# Side-chain swaps in a minibinder against a SUI1 homolog

The site on the protein translation factor SUI1 homolog from the TACK group poses a problem of mixed chemistry. A helix presents leucine, isoleucine and tyrosine side chains among serines and charged residues, so a binder must cover a greasy strip while accommodating its polar neighbours. The 84-residue minibinder described here meets it with helices 1 and 3.

Target sequence: MSDILEDLLKGIYKESSLIKIRLEKRRGGTRYVTVIEGIDDKLFNHKELVSKLKTRLACGGTAKDGRLELQGDHRHKVREILIEMGFPPSNIIVEEG

Starting binder sequence: DIPLNKKEERFLRKLKRLIEATLAILQFLYDQAGGKNPALKRIKKKLKRRGRKAKKHPVKSTLIKAQAALHEAIRVAMAVVRAQ

A model of the two together, with the target as the first chain:
């Protein structure tokens, strides 16, 4: 029963979330970071999620201040991974620039 | 009061359905607690109010507030579920 309710609540969250994926320039303007916003850090383990993303994308990254950060431009690959996890494509906004 | 674009209007319609689903879950948990959980009572009331306001006045600010209330309600419900 509790596993079923927990999965249902997580599903409602995924359907109601707006996730933004954007680039940020970091020190000196020579490096880009992919920033992921809108994934709740109390409902989802951000350290576990960023670890999976780092492994999948073979890049560095961190979870901080309710955001996930990945070294480089991984915007479109991140979108595809989030869709695999059950986030609706219509709820994911990829900023092009 | 910034008006909603077409994508945001579709999102609001989905949000309304998700609010109703969450209110049903909150009611179930409230009844299971014997009608004696103040956090569930408070969040049910807040979510109903924010949902009605977004329906009556569909702009970015009410959409954001309704979404935030829904996420708070999910967190409260999750805490109750995990405590059982």
């Amino acid at each position: 029963m509790s596993d079923i309710l927990e999965d249902l609540l997580k599903g409602i969250y995924k359907e109601s979330s707006l996730i933004k994926i954007r680039l940020e320039k970091r020190r000196g303007g020579t490096r880009y970071v992919t920033v992921i916003e809108g994934i709740d850090d109390k409902l989802f383990n951000h350290k576990e999620l960023v670890s999976k993303l780092k492994t999948r994308l073979a890049c560095g990254g961190t979870a901080k201040d309710g955001r996930l950060e990945l070294q480089g431009d991984h915007r479109h690959k991140v979108r595809e991974i989030l869709i695999e996890m059950g986030f609706p494509p219509s709820n994911i906004i990829v900023e092009e620039g | 009061d910034i008006p909603l674009n077409k994508k945001e209007e579709r999102f609001l319609r989905k949000l309304k359905r998700l609010i109703e689903a969450t209110l049903a879950i909150l009611q179930f948990l409230y009844d299971q607690a014997g009608g004696k959980n103040p956090a569930l009572k408070r969040i049910k009331k807040k979510l109903k109010r924010r949902g009605r306001k977004a329906k009556k006045h569909p702009v970015k600010s009410t959409l954001i507030k309704a979404q935030a209330a829904l996420h708070e309600a999910i967190r409260v419900a999750m805490a109750v579920v995990r405590a059982q």

Structures and outcomes alike are computed predictions, with no assay behind them. Each candidate is built from and compared with the incumbent, the best design so far, and every swap is in the binder.

## p.Arg82Lys

Introducing p.Arg82Lys leaves predicted affinity essentially unchanged. On helix 3, arginine forms a salt bridge with target Glu6 but lies near the like charge of target Lys10. Lysine simply rests against the glutamate, so a lost attraction and a lost repulsion may offset each other. The starting design remains the incumbent.

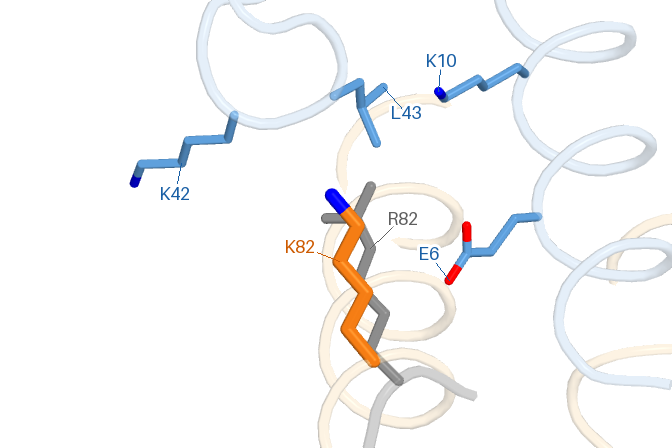
Close-up of p.Arg82Lys, with the old side chain in gray, the new one in orange, and target Glu6, Lys10, Lys42 and Leu43 in blue. Here and below, any dashes link polar atoms that lie close in one sampled model; the text counts only contacts that most of the models share.

## p.Thr22Trp/p.Val81Trp

With p.Thr22Trp/p.Val81Trp, the candidate is predicted to be a far poorer binder. Trp22 on helix 1 meets target Ile12, which threonine only grazes, but Trp81 on helix 3 gives up valine's close fit against target Ser2 and Leu5. Binder Leu18 and Ile25 also lose hydrophobic contacts, although new contacts form elsewhere. The bulky rings may unseat the target helix; neither can be blamed alone, and both are dropped.

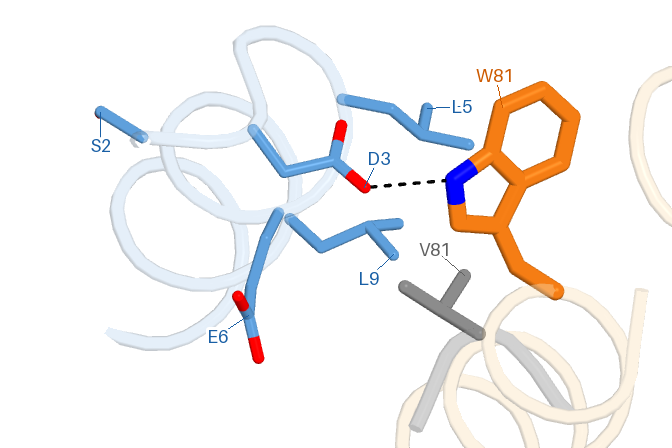
The p.Val81Trp swap beside target Ser2, Leu5, Glu6 and Leu9.

## p.Lys16Leu/p.Arg50His

The thing to know about p.Lys16Leu/p.Arg50His is that it strengthens the modelled interaction. Neither position, on helices 1 and 2 respectively, holds a steady target contact before or after. Binder Arg75 newly leans against target Asp40, but the contacts do not really explain the gain. Both swaps pass into the new incumbent.

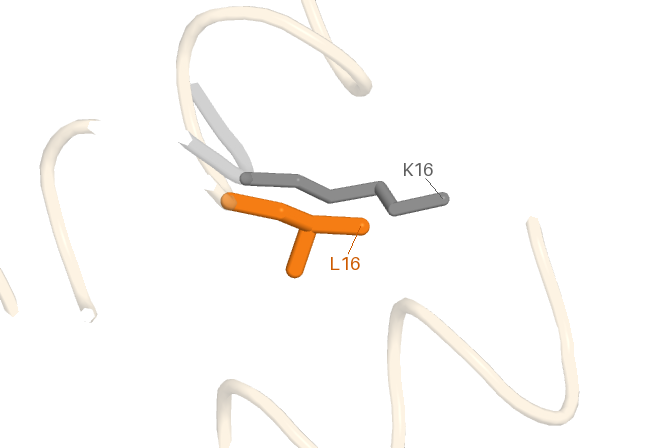
The p.Lys16Leu swap, with no target residue near enough to draw.

## p.His71Trp/p.Val81Ser

For p.His71Trp/p.Val81Ser, the predicted outcome is a loss of affinity. His71 on helix 3 hydrogen-bonds to both the backbone and side chain of target Ser16; tryptophan reaches target Ser17 and Asp40 but keeps only the side-chain bond. The small, polar Ser81 scarcely reaches target Ser2 and Leu5, and binder Met78 loses target Glu6 and Leu43. Either swap could be responsible, and neither is kept.

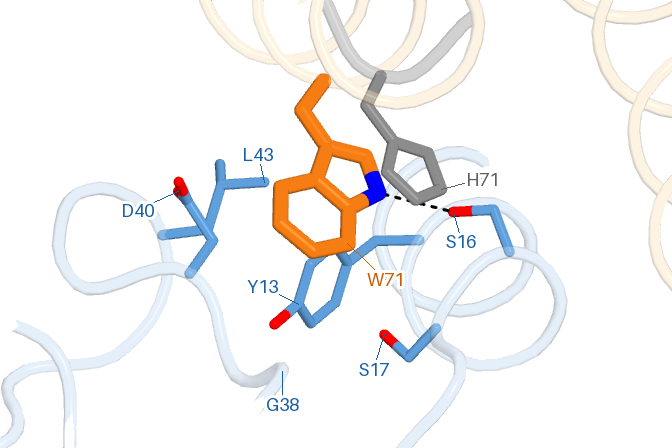
The p.His71Trp swap among target Tyr13, Ser16, Ser17 and Asp40.

## p.Lys14Arg/p.Leu29Val

If p.Lys14Arg/p.Leu29Val is made, computed binding stays put. On helix 1, arginine preserves lysine's salt bridge and backbone hydrogen bond with target Glu15 and adds a bond to target Asn91. Binder residue 29 only brushes target Leu5 in either form. Both swaps conserve side-chain character, which may explain the tie, and the incumbent stands.

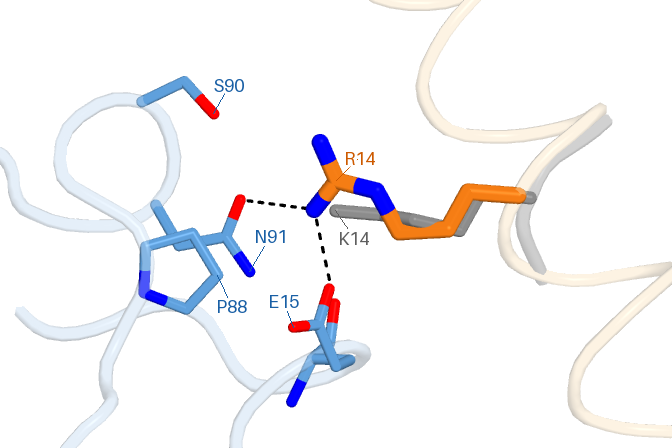
The p.Lys14Arg swap near target Glu15, Pro88, Ser90 and Asn91.

## p.Ile25Met/p.Ala77Met

Swap in p.Ile25Met/p.Ala77Met and the design ends up a weaker predicted binder. Residue 25 on helix 1 still lies against target Leu8 and Leu9, and residue 77 on helix 3 against that same Leu9, but binder Phe28 loses target Leu5. Two long, flexible side chains may crowd an already filled space. The pair is discarded.

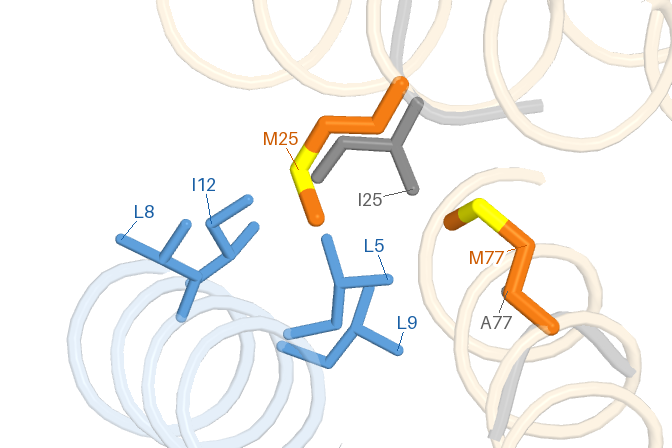
The p.Ile25Met/p.Ala77Met swaps with target Leu5, Leu8, Leu9 and Ile12.

## p.Phe11Lys/p.Ile74Tyr

Introducing p.Phe11Lys/p.Ile74Tyr decreases predicted affinity. Lys11 on helix 1 abandons phenylalanine's contact with target Ser16. On helix 3, Ile74 sits in a pocket formed by target Leu9, Ile12, Tyr13 and Leu43. Tyrosine gains hydrogen bonds to target Ser16 and the Ile12 backbone but loses Leu9, while binder Leu70 parts from target Ile12. The ring may fit poorly, though its effect is not isolated. Neither swap is retained.

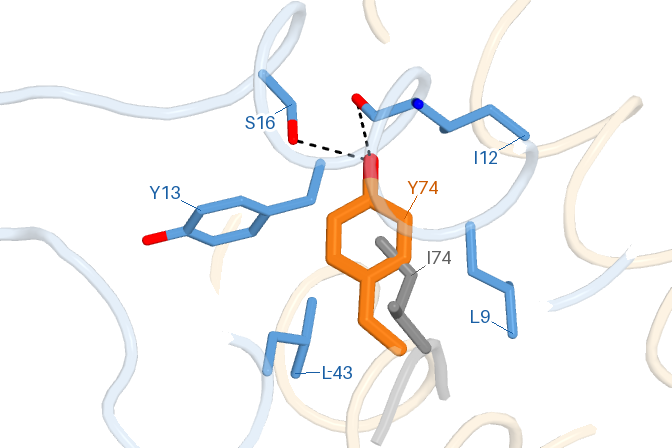
The p.Ile74Tyr swap among target Leu9, Ile12, Tyr13, Ser16 and Leu43.

## p.Leu70His

With p.Leu70His, the candidate is expected to bind less well than the incumbent. This helix 3 position trades a hydrophobic contact with target Ile12 for a hydrogen bond to target Ser16. The new bond apparently does not repay the loss of nonpolar cover, so leucine stays.

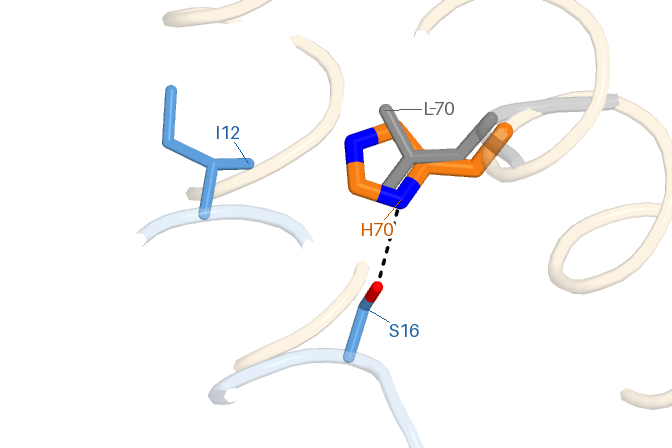
The p.Leu70His swap beside target Ile12 and Ser16.

## p.Leu18Met

The p.Leu18Met swap leaves the modelled interaction about as strong as before. Leucine on helix 1 touches target Ile12, Glu15 and Ser16, and methionine keeps the first two. Similar size and hydrophobicity plausibly make it an adequate substitute, but it does not displace the incumbent.

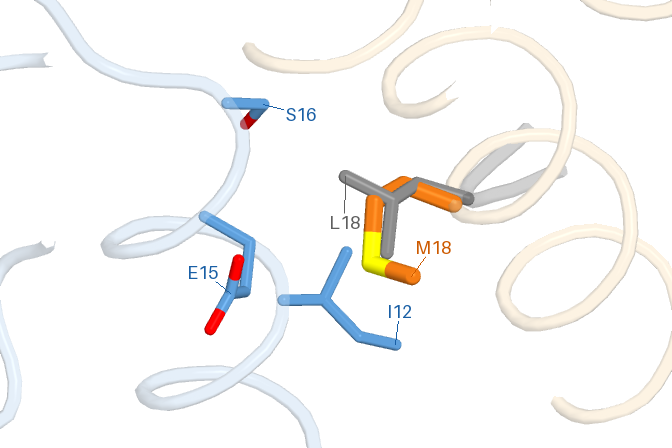
The p.Leu18Met swap with target Ile12, Glu15 and Ser16.

## p.Ile74Leu

For p.Ile74Leu, the predicted outcome is a gain of affinity. Both isomers contact target Leu9, Ile12, Tyr13 and Leu43, and binder His71 now also reaches target Ser17. Leucine branches farther from the backbone and generally suits helices better, so it may fill the same pocket more comfortably. This candidate becomes the incumbent.

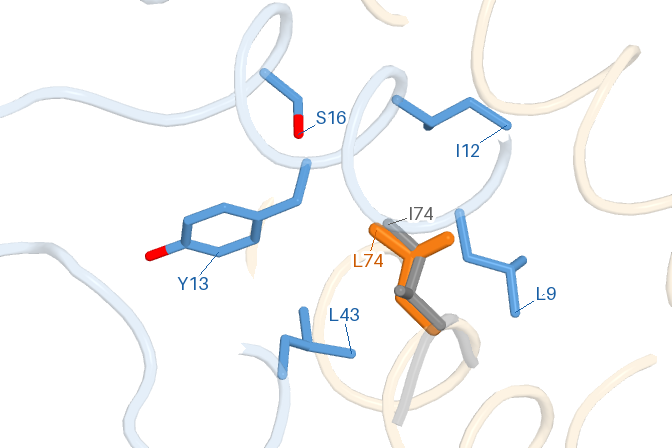
The p.Ile74Leu swap among target Leu9, Ile12, Tyr13, Ser16 and Leu43.

## p.Leu15Phe

If p.Leu15Phe is made, computed binding goes down. Leucine on helix 1 hardly reaches target Ser16, whereas phenylalanine presses against it. No lost contact explains the decline, although a large nonpolar ring may be a poor neighbour for this hydrogen-bonded serine. Leucine is retained.

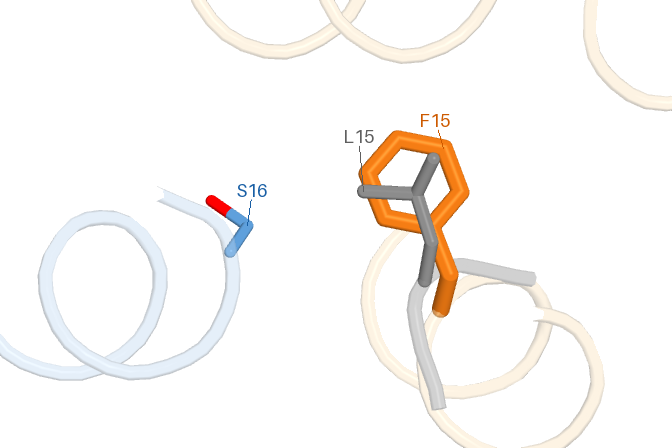
The p.Leu15Phe swap beside target Ser16.

## p.Phe11Lys/p.Leu74Ile

Swap in p.Phe11Lys/p.Leu74Ile and the design is predicted to bind much like the incumbent, which stays. Lys11 again lets go of target Ser16, Ile74 keeps the pocket contacts, and binder His71 loses target Ser17. The contacts do not explain why reversing a favorable swap costs nothing evident here. The tie does suggest that binder Phe11 is dispensable and that tyrosine drives the loss in p.Phe11Lys/p.Ile74Tyr.

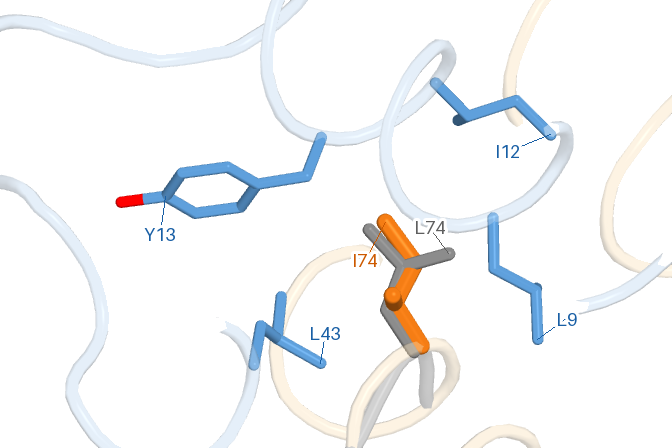
The p.Leu74Ile swap among target Leu9, Ile12, Tyr13 and Leu43.

## p.Leu74Phe

Introducing p.Leu74Phe sharply decreases predicted affinity. The ring touches the same pocket residues as leucine, but its helix 3 neighbours suffer: Leu70 loses target Ile12, His71 loses target Ser17, and Arg75 fits less closely against target Asp40. An aromatic side chain probably props this part of the interface apart. The swap is dropped.

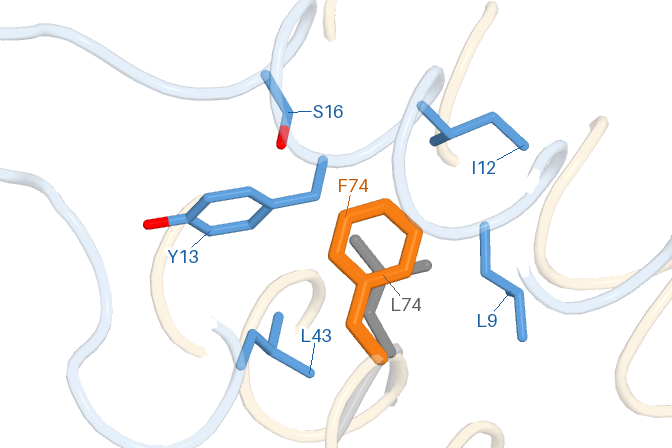
The p.Leu74Phe swap among target Leu9, Ile12, Tyr13, Ser16 and Leu43.

## p.Ala77Gly

With p.Ala77Gly, the candidate is predicted to be on par with the incumbent. Removing the methyl group from helix 3 leaves only a glancing contact with target Leu9. That contact seems to contribute little, perhaps because other binder residues cover the same leucine. Alanine remains.

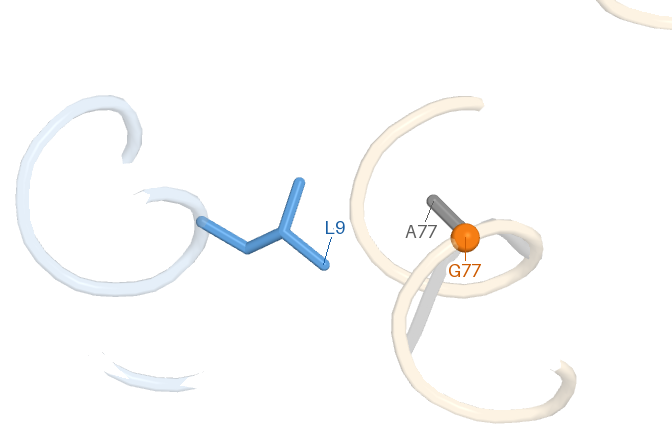
The p.Ala77Gly swap beside target Leu9.

## p.His71Thr

The thing to know about p.His71Thr is that it weakens the modelled interaction. Threonine still touches target Tyr13 but loses target Ser16 and Ser17, including the hydrogen bonds to Ser16. It appears too short to replace histidine's polar contacts, and histidine is kept.

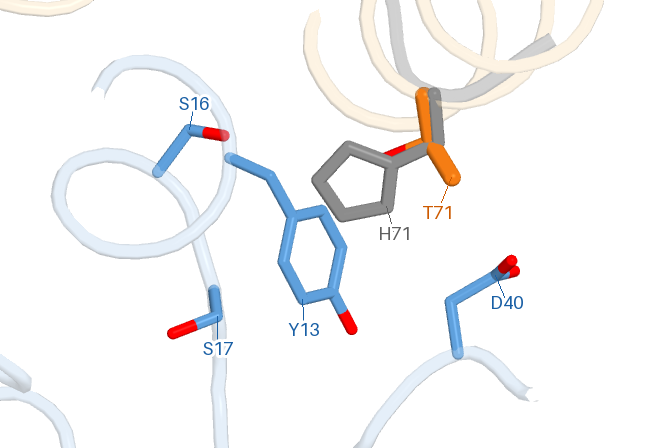
The p.His71Thr swap with target Tyr13, Ser16, Ser17 and Asp40.

## p.Leu18Arg

For p.Leu18Arg, the predicted outcome is no appreciable change in affinity. Like methionine, arginine keeps target Ile12 and Glu15 and releases Ser16, its aliphatic stem perhaps standing in for leucine. Binder Lys14 loses its salt bridge to target Glu15 without a net penalty. The incumbent holds.

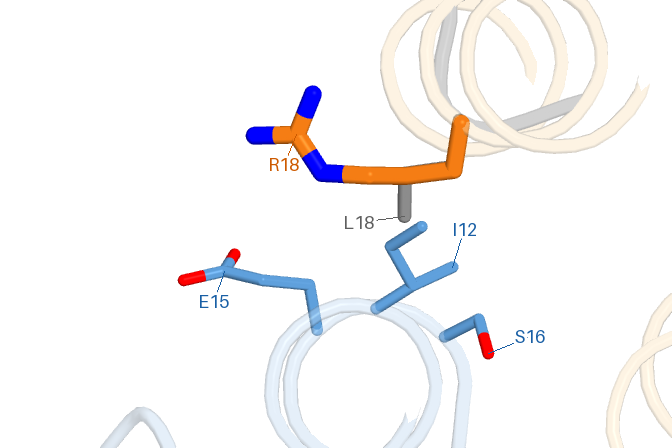
The p.Leu18Arg swap with target Ile12, Glu15 and Ser16.

## p.Ala24Lys

If p.Ala24Lys is made, computed binding stays level. Neither side chain at this helix 1 position makes a lasting contact with the target, so the added charge presumably faces solvent. The swap is not carried forward.

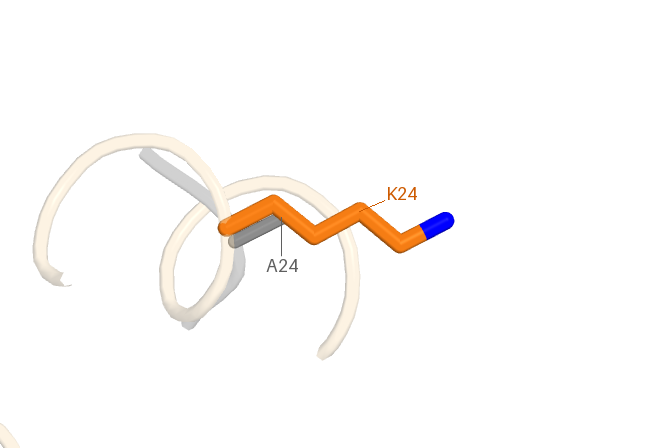
The p.Ala24Lys swap, with no target residue near enough to draw.

## p.Lys14Tyr/p.Arg82Lys

Swap in p.Lys14Tyr/p.Arg82Lys and the design ends up a weaker predicted binder. Tyr14 touches target Glu15 without lysine's salt bridge or backbone hydrogen bond. Lys82 forfeits the salt bridge to target Glu6 and hydrogen bonds to the backbone of target Lys42 and Leu43. The earlier tie for p.Arg82Lys points toward tyrosine as the cause, but only tentatively, since arginine lacks those backbone bonds in the starting design. Both swaps are discarded.

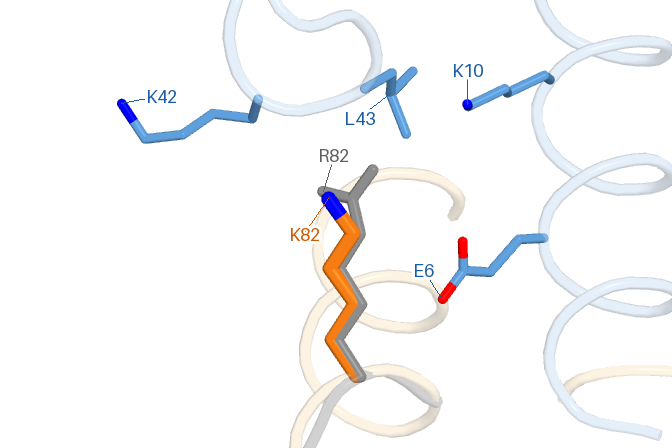
The p.Arg82Lys swap near target Glu6, Lys10, Lys42 and Leu43.

## p.Leu74Ala

Introducing p.Leu74Ala greatly decreases predicted affinity. Alanine loses target Ile12 and Tyr13 and only skims target Leu9 and Leu43, probably leaving a cavity in the hydrophobic centre of the interface. Leucine stays.

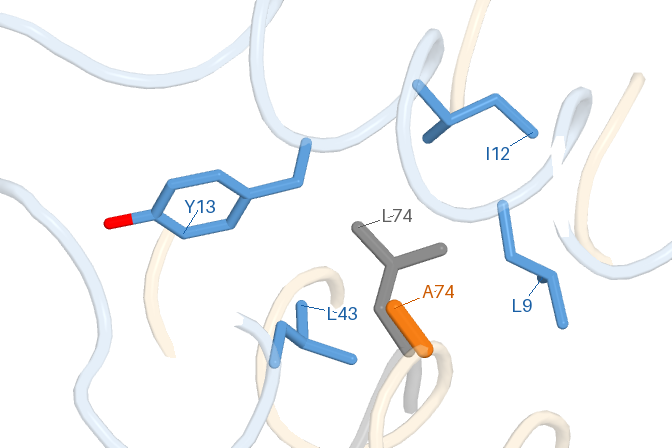
The p.Leu74Ala swap among target Leu9, Ile12, Tyr13 and Leu43.

## The final design and the target's preferences

The best design of the series carries p.Lys16Leu/p.Arg50His/p.Ile74Leu. It is predicted to bind far better than the starting design, and its interface is modelled with confidence.

Final binder sequence: DIPLNKKEERFLRKLLRLIEATLAILQFLYDQAGGKNPALKRIKKKLKRHGRKAKKHPVKSTLIKAQAALHEALRVAMAVVRAQ

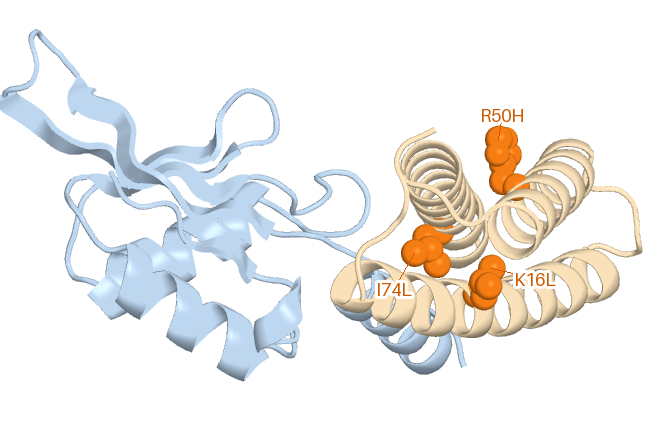
The whole final complex, with the target in pale blue, the binder in pale orange and the side chains that differ from the start as orange spheres.

The predictions favor, above all, a medium-sized aliphatic side chain at binder position 74, in the pocket formed by target Leu9, Ile12, Tyr13 and Leu43. Leucine beats isoleucine in the direct comparison, while alanine and phenylalanine are both far worse. Binder Leu70, Ile25, Met78 and Val81 extend this nonpolar cover along the target helix.

Around that core, the predictions favor histidine at binder position 71, which joins binder Gln67 in hydrogen bonding to target Ser16. Lysine or arginine at position 14 suits target Glu15, although the salt bridge itself appears expendable. Binder Arg75 and Arg82 pair with target Asp40 and Glu6. Binder position 18 tolerates methionine or arginine, 24 tolerates lysine and 77 tolerates glycine, while Leu16 and His50 help as a pair without steady target contacts.

The predictions argue against aromatic or very small residues at binder position 74, histidine at 70, threonine at 71 and phenylalanine at 15. With less certainty, because the swaps come in pairs, they also disfavor tryptophan at 22, 71 or 81, serine at 81, tyrosine at 14 and methionines at 25 and 77. At this site, an added contact or hydrogen bond tends not to compensate for a disturbed hydrophobic fit.